The target is (-)-trans-carveol dehydrogenase from Mycobacteriaceae, and the binder is a 75-residue miniprotein. The structures and binding outcomes described here all come from a structure prediction model, not from laboratory measurement, so whether any design really binds is unknown.

Target sequence: MAAKHGVVGLMRSFAVELGQHMIRVNSVHPTHVRTPMLHNEGTFKMFRPDLENPGPDDMAPICQMFHTLPIPWVEAEDISNAVLFLASDESRYITGVTLPVDAGGCLK
Starting binder, the first current lead: SPPSRPRVIVRIIVDLASPLGRDLIIVIVAPQPSDDRQRRAIRRLTRDAIDAAARGRPRIARDPDGDVEVIVRPQ

Predicted complex (target, then binder):
């Protein structure tokens, strides 16, 4: 049983239970985000073990292969903008949804 | 978990523990109109939380009014 599916199931149960109080519960699911957790020499080598000293430009095409939009990763600000939308009254009738910010990755 | 005291209107829980695709952010919102200061706080605190999570740093942050709480879960 995948732990991610369990957390999403709990999130959806809370959305149902708390909805009577107009409390909304949603989730955001990022693809690769441009952070030091992704952008480091260990990760570059993990994605391009065929190269002696790979860098981010060598990793980028591999990351991009998993996306429908032709980009390798998103910025932290892209994720924070999605969170802001779900936290604001512009999304006042949205609850219980999983929102991928993944350049279409989940479609592949 | 259910929302805490009424003064916390927005709770954001950041779990970016793995490049294996188990990353997610939970957004829990009580009914409240938002204003520009709250919107800016959400954007800034969420971005800071993503940066902290990327460095493996657990964190709890609130805006000055206590309406927004952002939690980076420990890995």

What happens when two loop positions of the binder grow larger, in the mutant Leu16Phe/Ala54Arg? Predicted binding is much weaker, so the current lead stays. Leu16 only grazes the target's Pro30 and Met37, and Phe16 does the same. Ala54 rests against target Thr35, while Arg54 reaches both Thr35 and Pro36. Contacts are kept or even added, so they don't explain the drop, and the pair can't be separated.

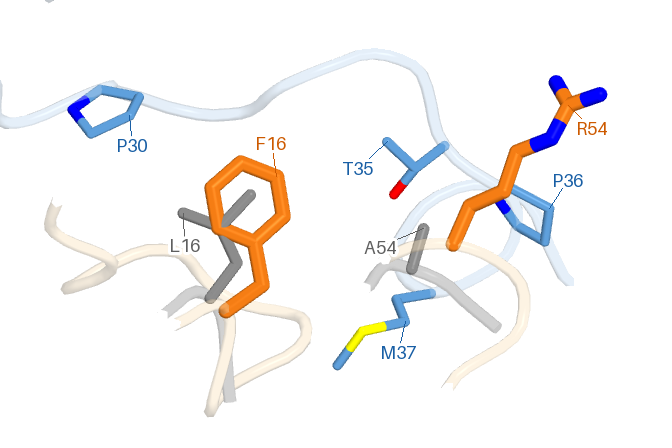
Close-up of Leu16Phe and Ala54Arg near target Pro30, Thr35, Pro36 and Met37, with the old side chains gray, the new ones orange and the target's residues blue. Throughout, dashed lines are the polar contacts of just the one model drawn; the text follows the consensus of the predictions, so the two can differ.

Ile50 sits on the binder's first helix, against target Ala76 and Ile79. What does Ile50Gly do there? Predicted binding is much weaker, and the lead is unchanged. The model can't place this mutant reliably, so there are no new contacts to compare. A likely reason is that glycine has no side chain to cover the greasy patch that isoleucine fills.

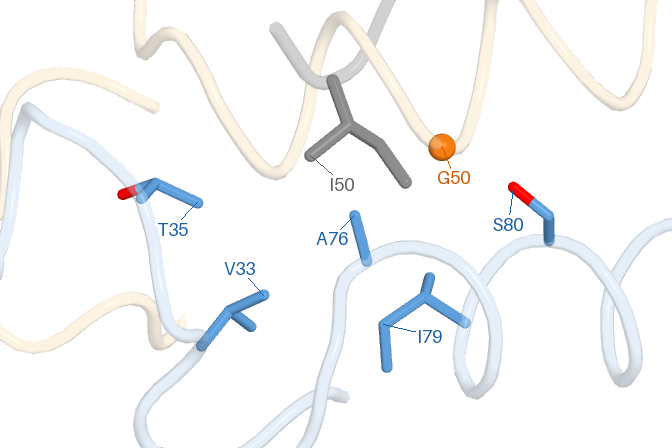
Close-up of Ile50Gly near target Val33, Thr35, Ala76, Ile79 and Ser80.

How does the interface respond to Ile28Tyr/Ala54Val, one substitution in the binder's second strand and one in a loop? Predicted binding is again much weaker, and the current lead is kept. In the lead, Ile28 packs against target Val25 and Ala54 against target Thr35; the mutant's position is too uncertain to read. Tyrosine is bulkier and more polar than isoleucine, which may suit the spot beside Val25 poorly, but the two substitutions were only tried together.

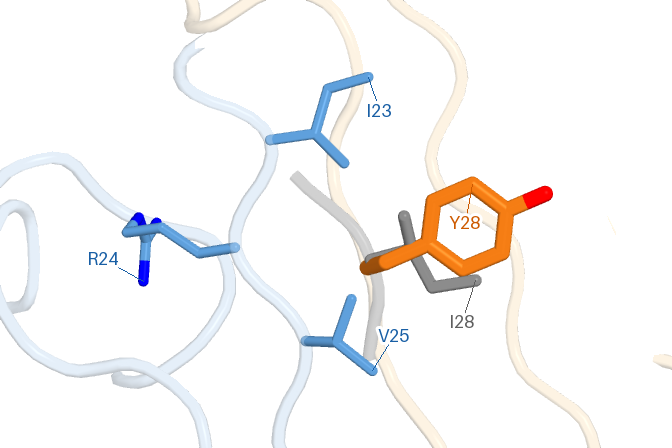
Close-up of Ile28Tyr near target Ile23, Arg24 and Val25.

Thr46, on the binder's first helix, lies against target Ser80 and Val83. Would the large aromatic side chain of Thr46Trp serve better? Predicted binding is much weaker, and the lead stands. No dependable placement emerges for the mutant. Tryptophan is far larger than threonine, so the simplest inference is that this part of the helix sits too close to the target to take it.

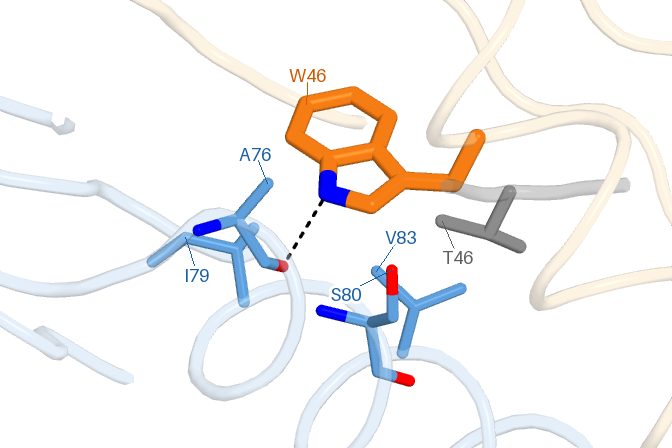
Close-up of Thr46Trp near target Ala76, Ile79, Ser80 and Val83.

What if a strand residue and a helix residue change together, as in Val27Leu/Arg43Tyr? Predicted binding is weaker, though not drastically, and the lead remains. Val27 shares a backbone hydrogen bond with target Asn26 and packs against Val83, Leu86 and Ala87; Leu27 touches Met11 instead. Tyr43 does gain contacts, with target Glu77 and Ser80, including a hydrogen bond from its backbone to Ser80. Yet the whole binder shifts, and binder Leu24 trades target Val7 and His29 for Pro30. The longer leucine may disturb the strand's fit, but the pairing leaves that open.

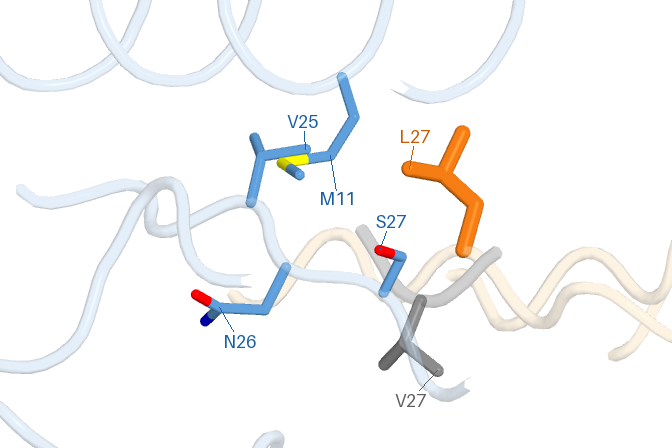
Close-up of Val27Leu near target Met11, Val25, Asn26 and Ser27, with the old binder laid onto the new pose.

Does the binder tolerate Arg47His/Gln75Met, on its first helix and near its end? Predicted binding is weaker, and the current lead carries on. Arg47 lies lightly along target Ala76, Glu77 and Ser80, whereas His47 settles on Ala76 alone. Gln75 grazes target Met37, and Met75 loses even that. Histidine carries less positive charge than arginine, which could matter beside the acidic Glu77, although the second substitution may contribute too.

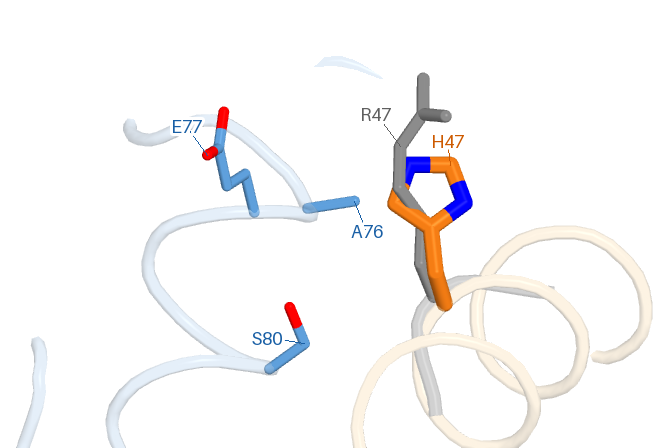
Close-up of Arg47His near target Ala76, Glu77 and Ser80.

Can the second strand accept larger hydrophobic side chains, as in Leu24Phe/Val29Ile? Predicted binding is weaker, and the lead is retained. Leu24 packs against target Val7 and His29, but Phe24 only skims Val28, His29 and Pro30. Val29 pairs through its backbone with target Arg24 and covers Ala87; Ile29 keeps just light contact with Ile23 and Arg24. The added bulk may fit less snugly, though the cost can't be assigned to either position.

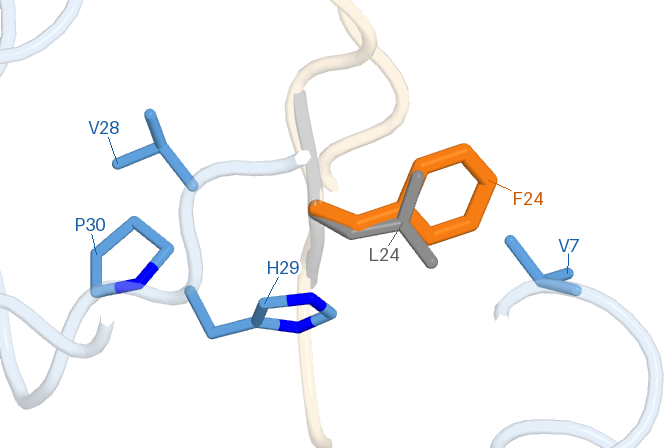
Close-up of Leu24Phe near target Val7, Val28, His29 and Pro30.

Leucine and isoleucine have the same atoms, arranged differently. Does that matter in Ile25Leu, in the middle of the second strand? Predicted binding is much weaker, and the lead is unchanged. Ile25 has a backbone hydrogen bond with target Val28 and packs against Val83; Leu25 turns up against Val7. Nearby, binder Val27, Ile28 and Pro31 lose their contacts with target Leu86, Val25 and Met22. Since size and greasiness are matched, the shape of the side chain is the probable cause.

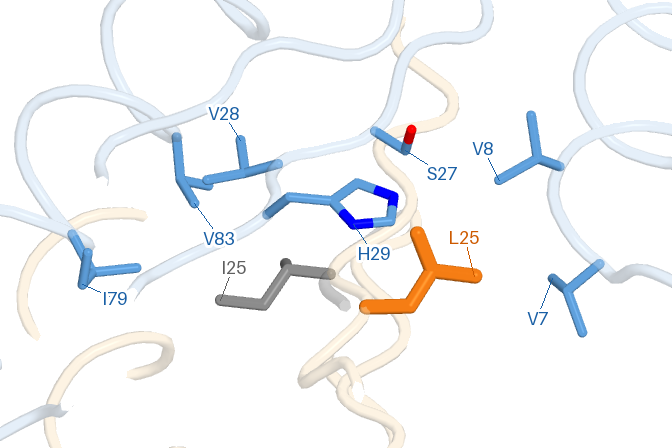
Close-up of Ile25Leu near target Val7, Val8, Ser27, Val28, His29, Ile79 and Val83.

Asp23 opens the second strand and lies on target Pro30. What follows when it becomes a long hydrophobic residue, in Asp23Met? Predicted binding is stronger, and this mutant becomes the current lead. Met23 still rests on Pro30, while binder Val8, Val10 and Pro19 pick up target Ala87, Val83 and Met46. Ile12 and Ile25 give up Val83 in exchange. A plausible reason is that an uncharged, greasy side chain suits a proline surface better than a charged one.

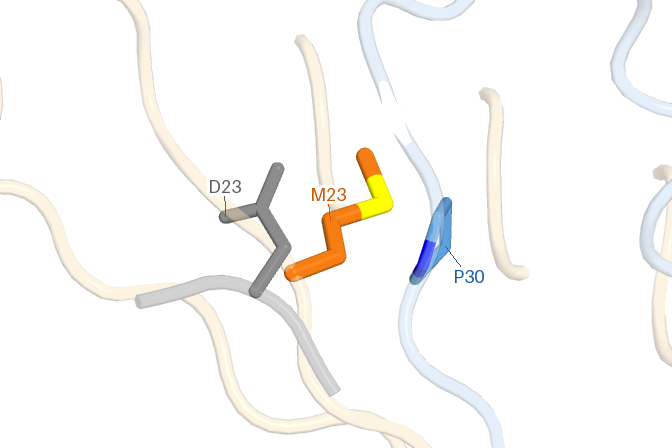
Close-up of Asp23Met near target Pro30.

Leu45 and Asp48 are on the first helix, and neither touches the target. Is it harmless to trim both, in Leu45Ala/Asp48Ala? Predicted binding is much weaker, so the Met23 design remains the lead. The binder's Ser34 gains a backbone hydrogen bond to target Asp89, but Ile42 loses Val83. Leu45 may help hold the binder's own fold together, though this mutant doesn't separate it from Asp48.

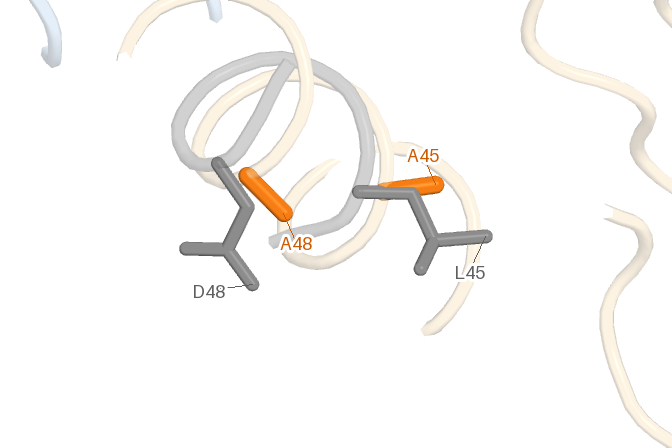
Close-up of Leu45Ala and Asp48Ala, with no target residue close enough to be drawn.

What if the helix loses bulk at one position and gains it at another, in Leu45Ala/Ala49Leu? Predicted binding is much weaker, and the lead holds. Neither original residue contacts the target, and the model can't settle on a placement for the mutant. One inference is that moving the bulk along the helix upsets packing within the binder; which substitution matters more is unresolved.

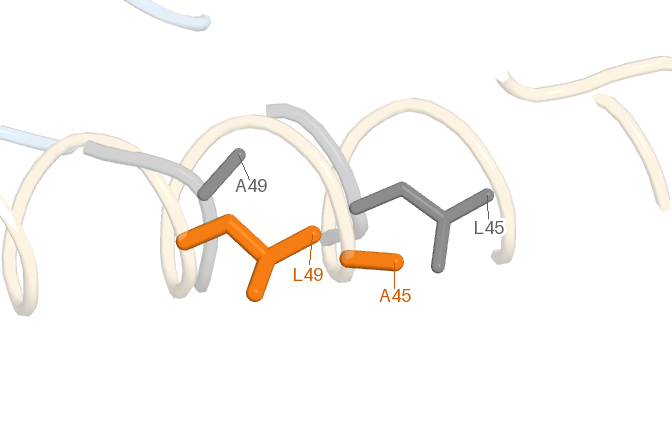
Close-up of Leu45Ala and Ala49Leu, with the variant laid onto the earlier design's pose and no target residue close enough to be drawn.

How does Leu16Phe/Leu45Ala fare, pairing a loop substitution with one on the helix? Predicted binding is much weaker, and the lead stays put. Phe16 brushes target Met37 just as Leu16 does, and position 45 remains out of reach of the target. Binder Ile13 gains Val7, but Ile42 loses Val83 and Arg47 loses Ala76. Those losses lie on the helix that carries residue 45, which hints at a disturbed helix without proving it.

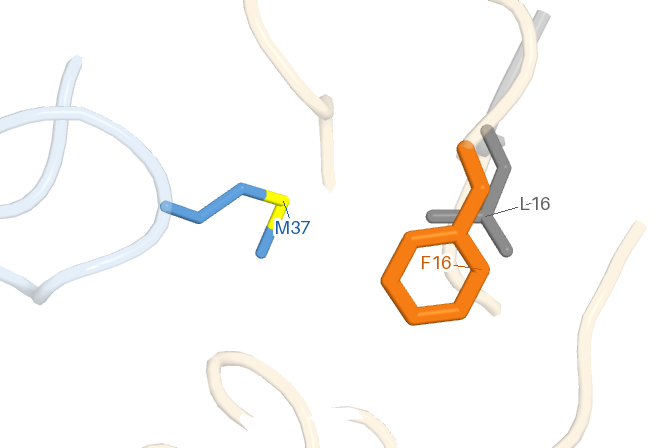
Close-up of Leu16Phe near target Met37.

Ala54 leans on target Thr35 and Met37, while nearby Gly56 touches nothing. What does the loop mutant Ala54Gly/Gly56Arg do? Predicted binding is stronger, and it becomes the new current lead, still carrying Met23. Oddly, Gly54 has less contact than Ala54, keeping only a light brush with Met37, and Arg56 meets no target residue. Elsewhere, binder Arg39 gains a hydrogen bond to target Ser88. The local contacts don't explain the gain, and credit can't be divided between the two substitutions.

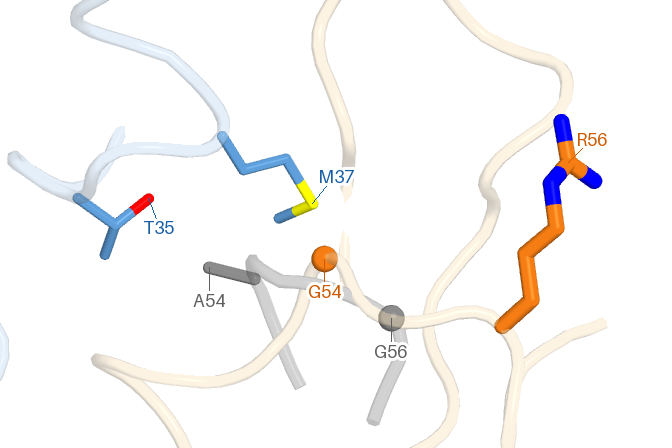
Close-up of Ala54Gly and Gly56Arg near target Thr35 and Met37.

What does Leu45Ala do on its own? Predicted binding is much weaker, and the lead is kept. Position 45 still makes no target contact, and Arg47 even gains a salt bridge with target Glu77. However, binder Arg7 loses both its hydrogen bond to the backbone of Ala87 and its salt bridge with Asp89, and Arg39 loses Ser88. The smaller alanine probably weakens the binder's internal support, with the damage showing up at a distance.

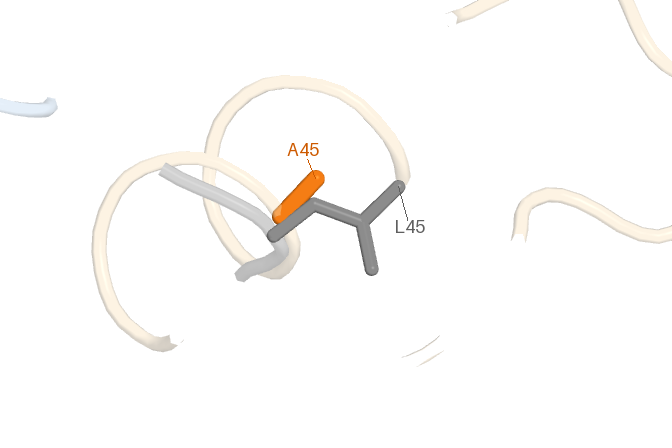
Close-up of Leu45Ala, with no target residue close enough to be drawn.

Now that the loop has changed, does position 23 still care about its side chain? Met23Asp puts the original residue back. Predicted binding is much weaker, and Met23 stays in the lead. Asp23 still lies on target Pro30, and binder Val10, Ile12 and Ile25 gain contacts with Ala87 or Val83. Against that, Arg7 loses Ala87 and Asp89, and Val8 loses Ala87. The result agrees with the earlier inference that a greasy side chain suits Pro30 better than a charged one.

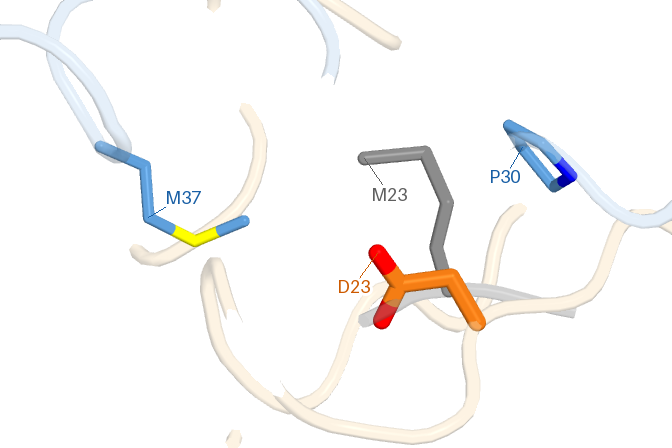
Close-up of Met23Asp near target Pro30 and Met37.

Arg22 skims target Lys4, Pro30 and His32, and Ala49 faces no target residue. What becomes of Arg22Val/Ala49Leu? Predicted binding is much weaker, and the lead is unchanged. Val22 loses those light contacts, and Leu49 makes none. Ser34 gains a backbone hydrogen bond to target Asp89, but Arg7 gives up its contacts with Ala87 and Asp89. Losing that attraction between opposite charges fits the drop, although the contacts don't show which substitution causes it.

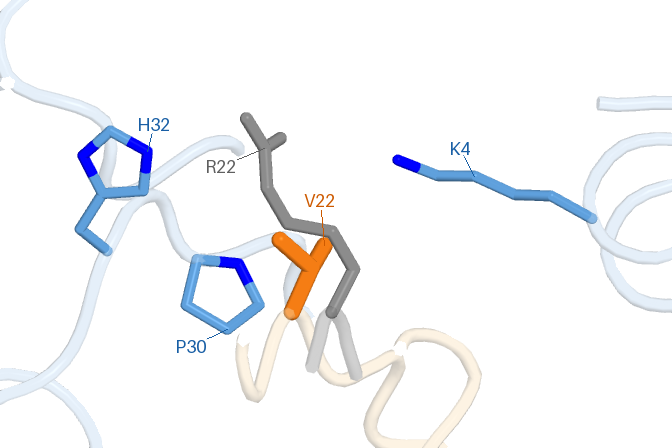
Close-up of Arg22Val near target Lys4, Pro30 and His32.

What happens when Met23Asp and Leu45Ala are combined? Predicted binding is much weaker, and the lead survives intact. Asp23 keeps Pro30 and adds a backbone hydrogen bond to target Lys4, while Arg47 gains a salt bridge with Glu77. Arg7 again loses Ala87 and Asp89, and Val8 loses Ala87. Each substitution alone is also much weaker, so the new polar contacts evidently don't make up for the loss of Met23 and Leu45.

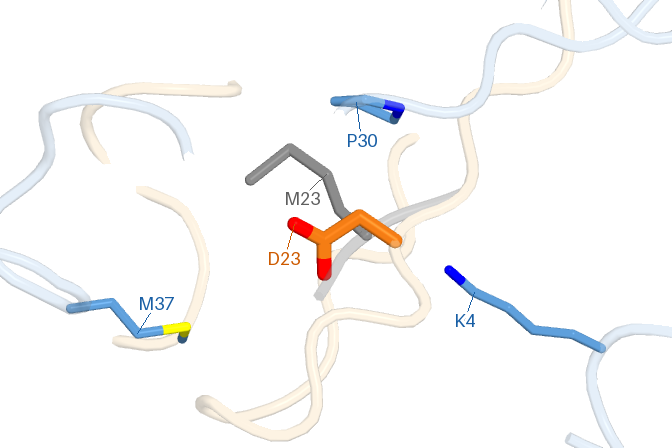
Close-up of Met23Asp near target Lys4, Pro30 and Met37.

Ala61 lies in the binder's third strand, away from the target. Does a larger hydrophobic residue there, Ala61Ile, change anything? Predicted binding is about the same, and the lead is left as it is. Neither side chain contacts the target, which fits the absence of any clear effect.

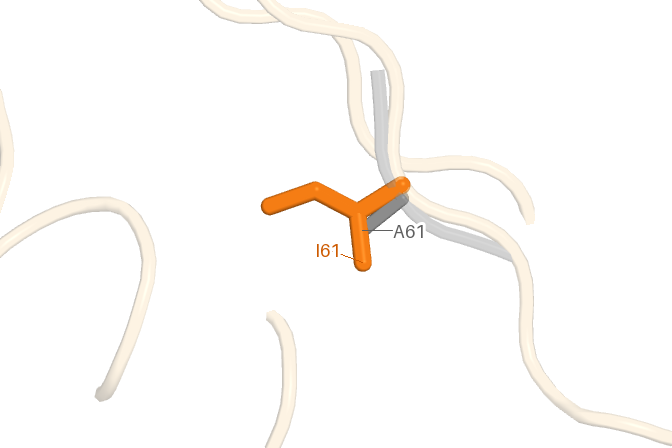
Close-up of Ala61Ile, with no target residue close enough to be drawn.

The best design overall is therefore the start plus Asp23Met, Ala54Gly and Gly56Arg, and its predicted binding is much stronger than that of the starting binder.

Final binder: SPPSRPRVIVRIIVDLASPLGRMLIIVIVAPQPSDDRQRRAIRRLTRDAIDAAGRRRPRIARDPDGDVEVIVRPQ

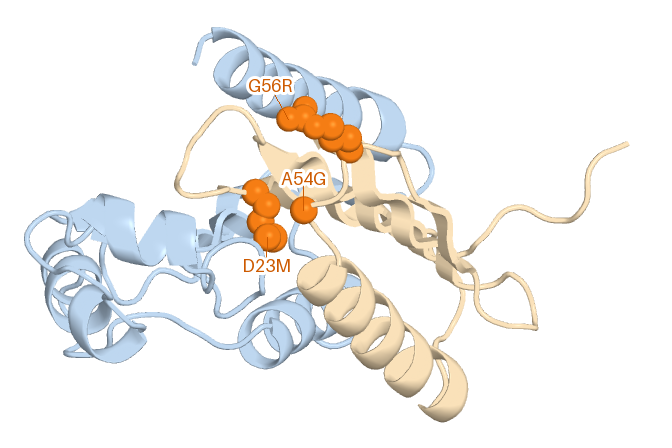
The whole final complex, with the target pale blue, the binder pale orange and the side chains that differ from the start shown as orange spheres.

What, then, does this target want from a binder? The predictions favor a strand, binder residues 24 to 29, that pairs through its backbone with target Arg24, Asn26 and Val28 and offers snug aliphatic side chains. Ile25 is the clearest case, since even leucine is costly there. Larger residues at 24, 27, 28 and 29 also do worse, but only in pairs. At 23, beside target Pro30, methionine is favored over aspartate in both backgrounds tested.

On the first helix, the predictions favor keeping Ile50 against Ala76 and Ile79, and a compact Thr46 against Ser80 and Val83; glycine at 50 and tryptophan at 46 are best avoided. Leu45 deserves protection although it never touches the target: every mutant that trims it to alanine is much weaker, including the one where it changes alone. Around the rim, arginines at 7, 39, 43 and 47 suit a target edge that offers Glu77, Asn81, Asp89 and Glu90, though only 43 and 47 were varied, each alongside another substitution. In the loop, glycine at 54 with arginine at 56 is favored as a pair, for reasons the contacts leave unclear.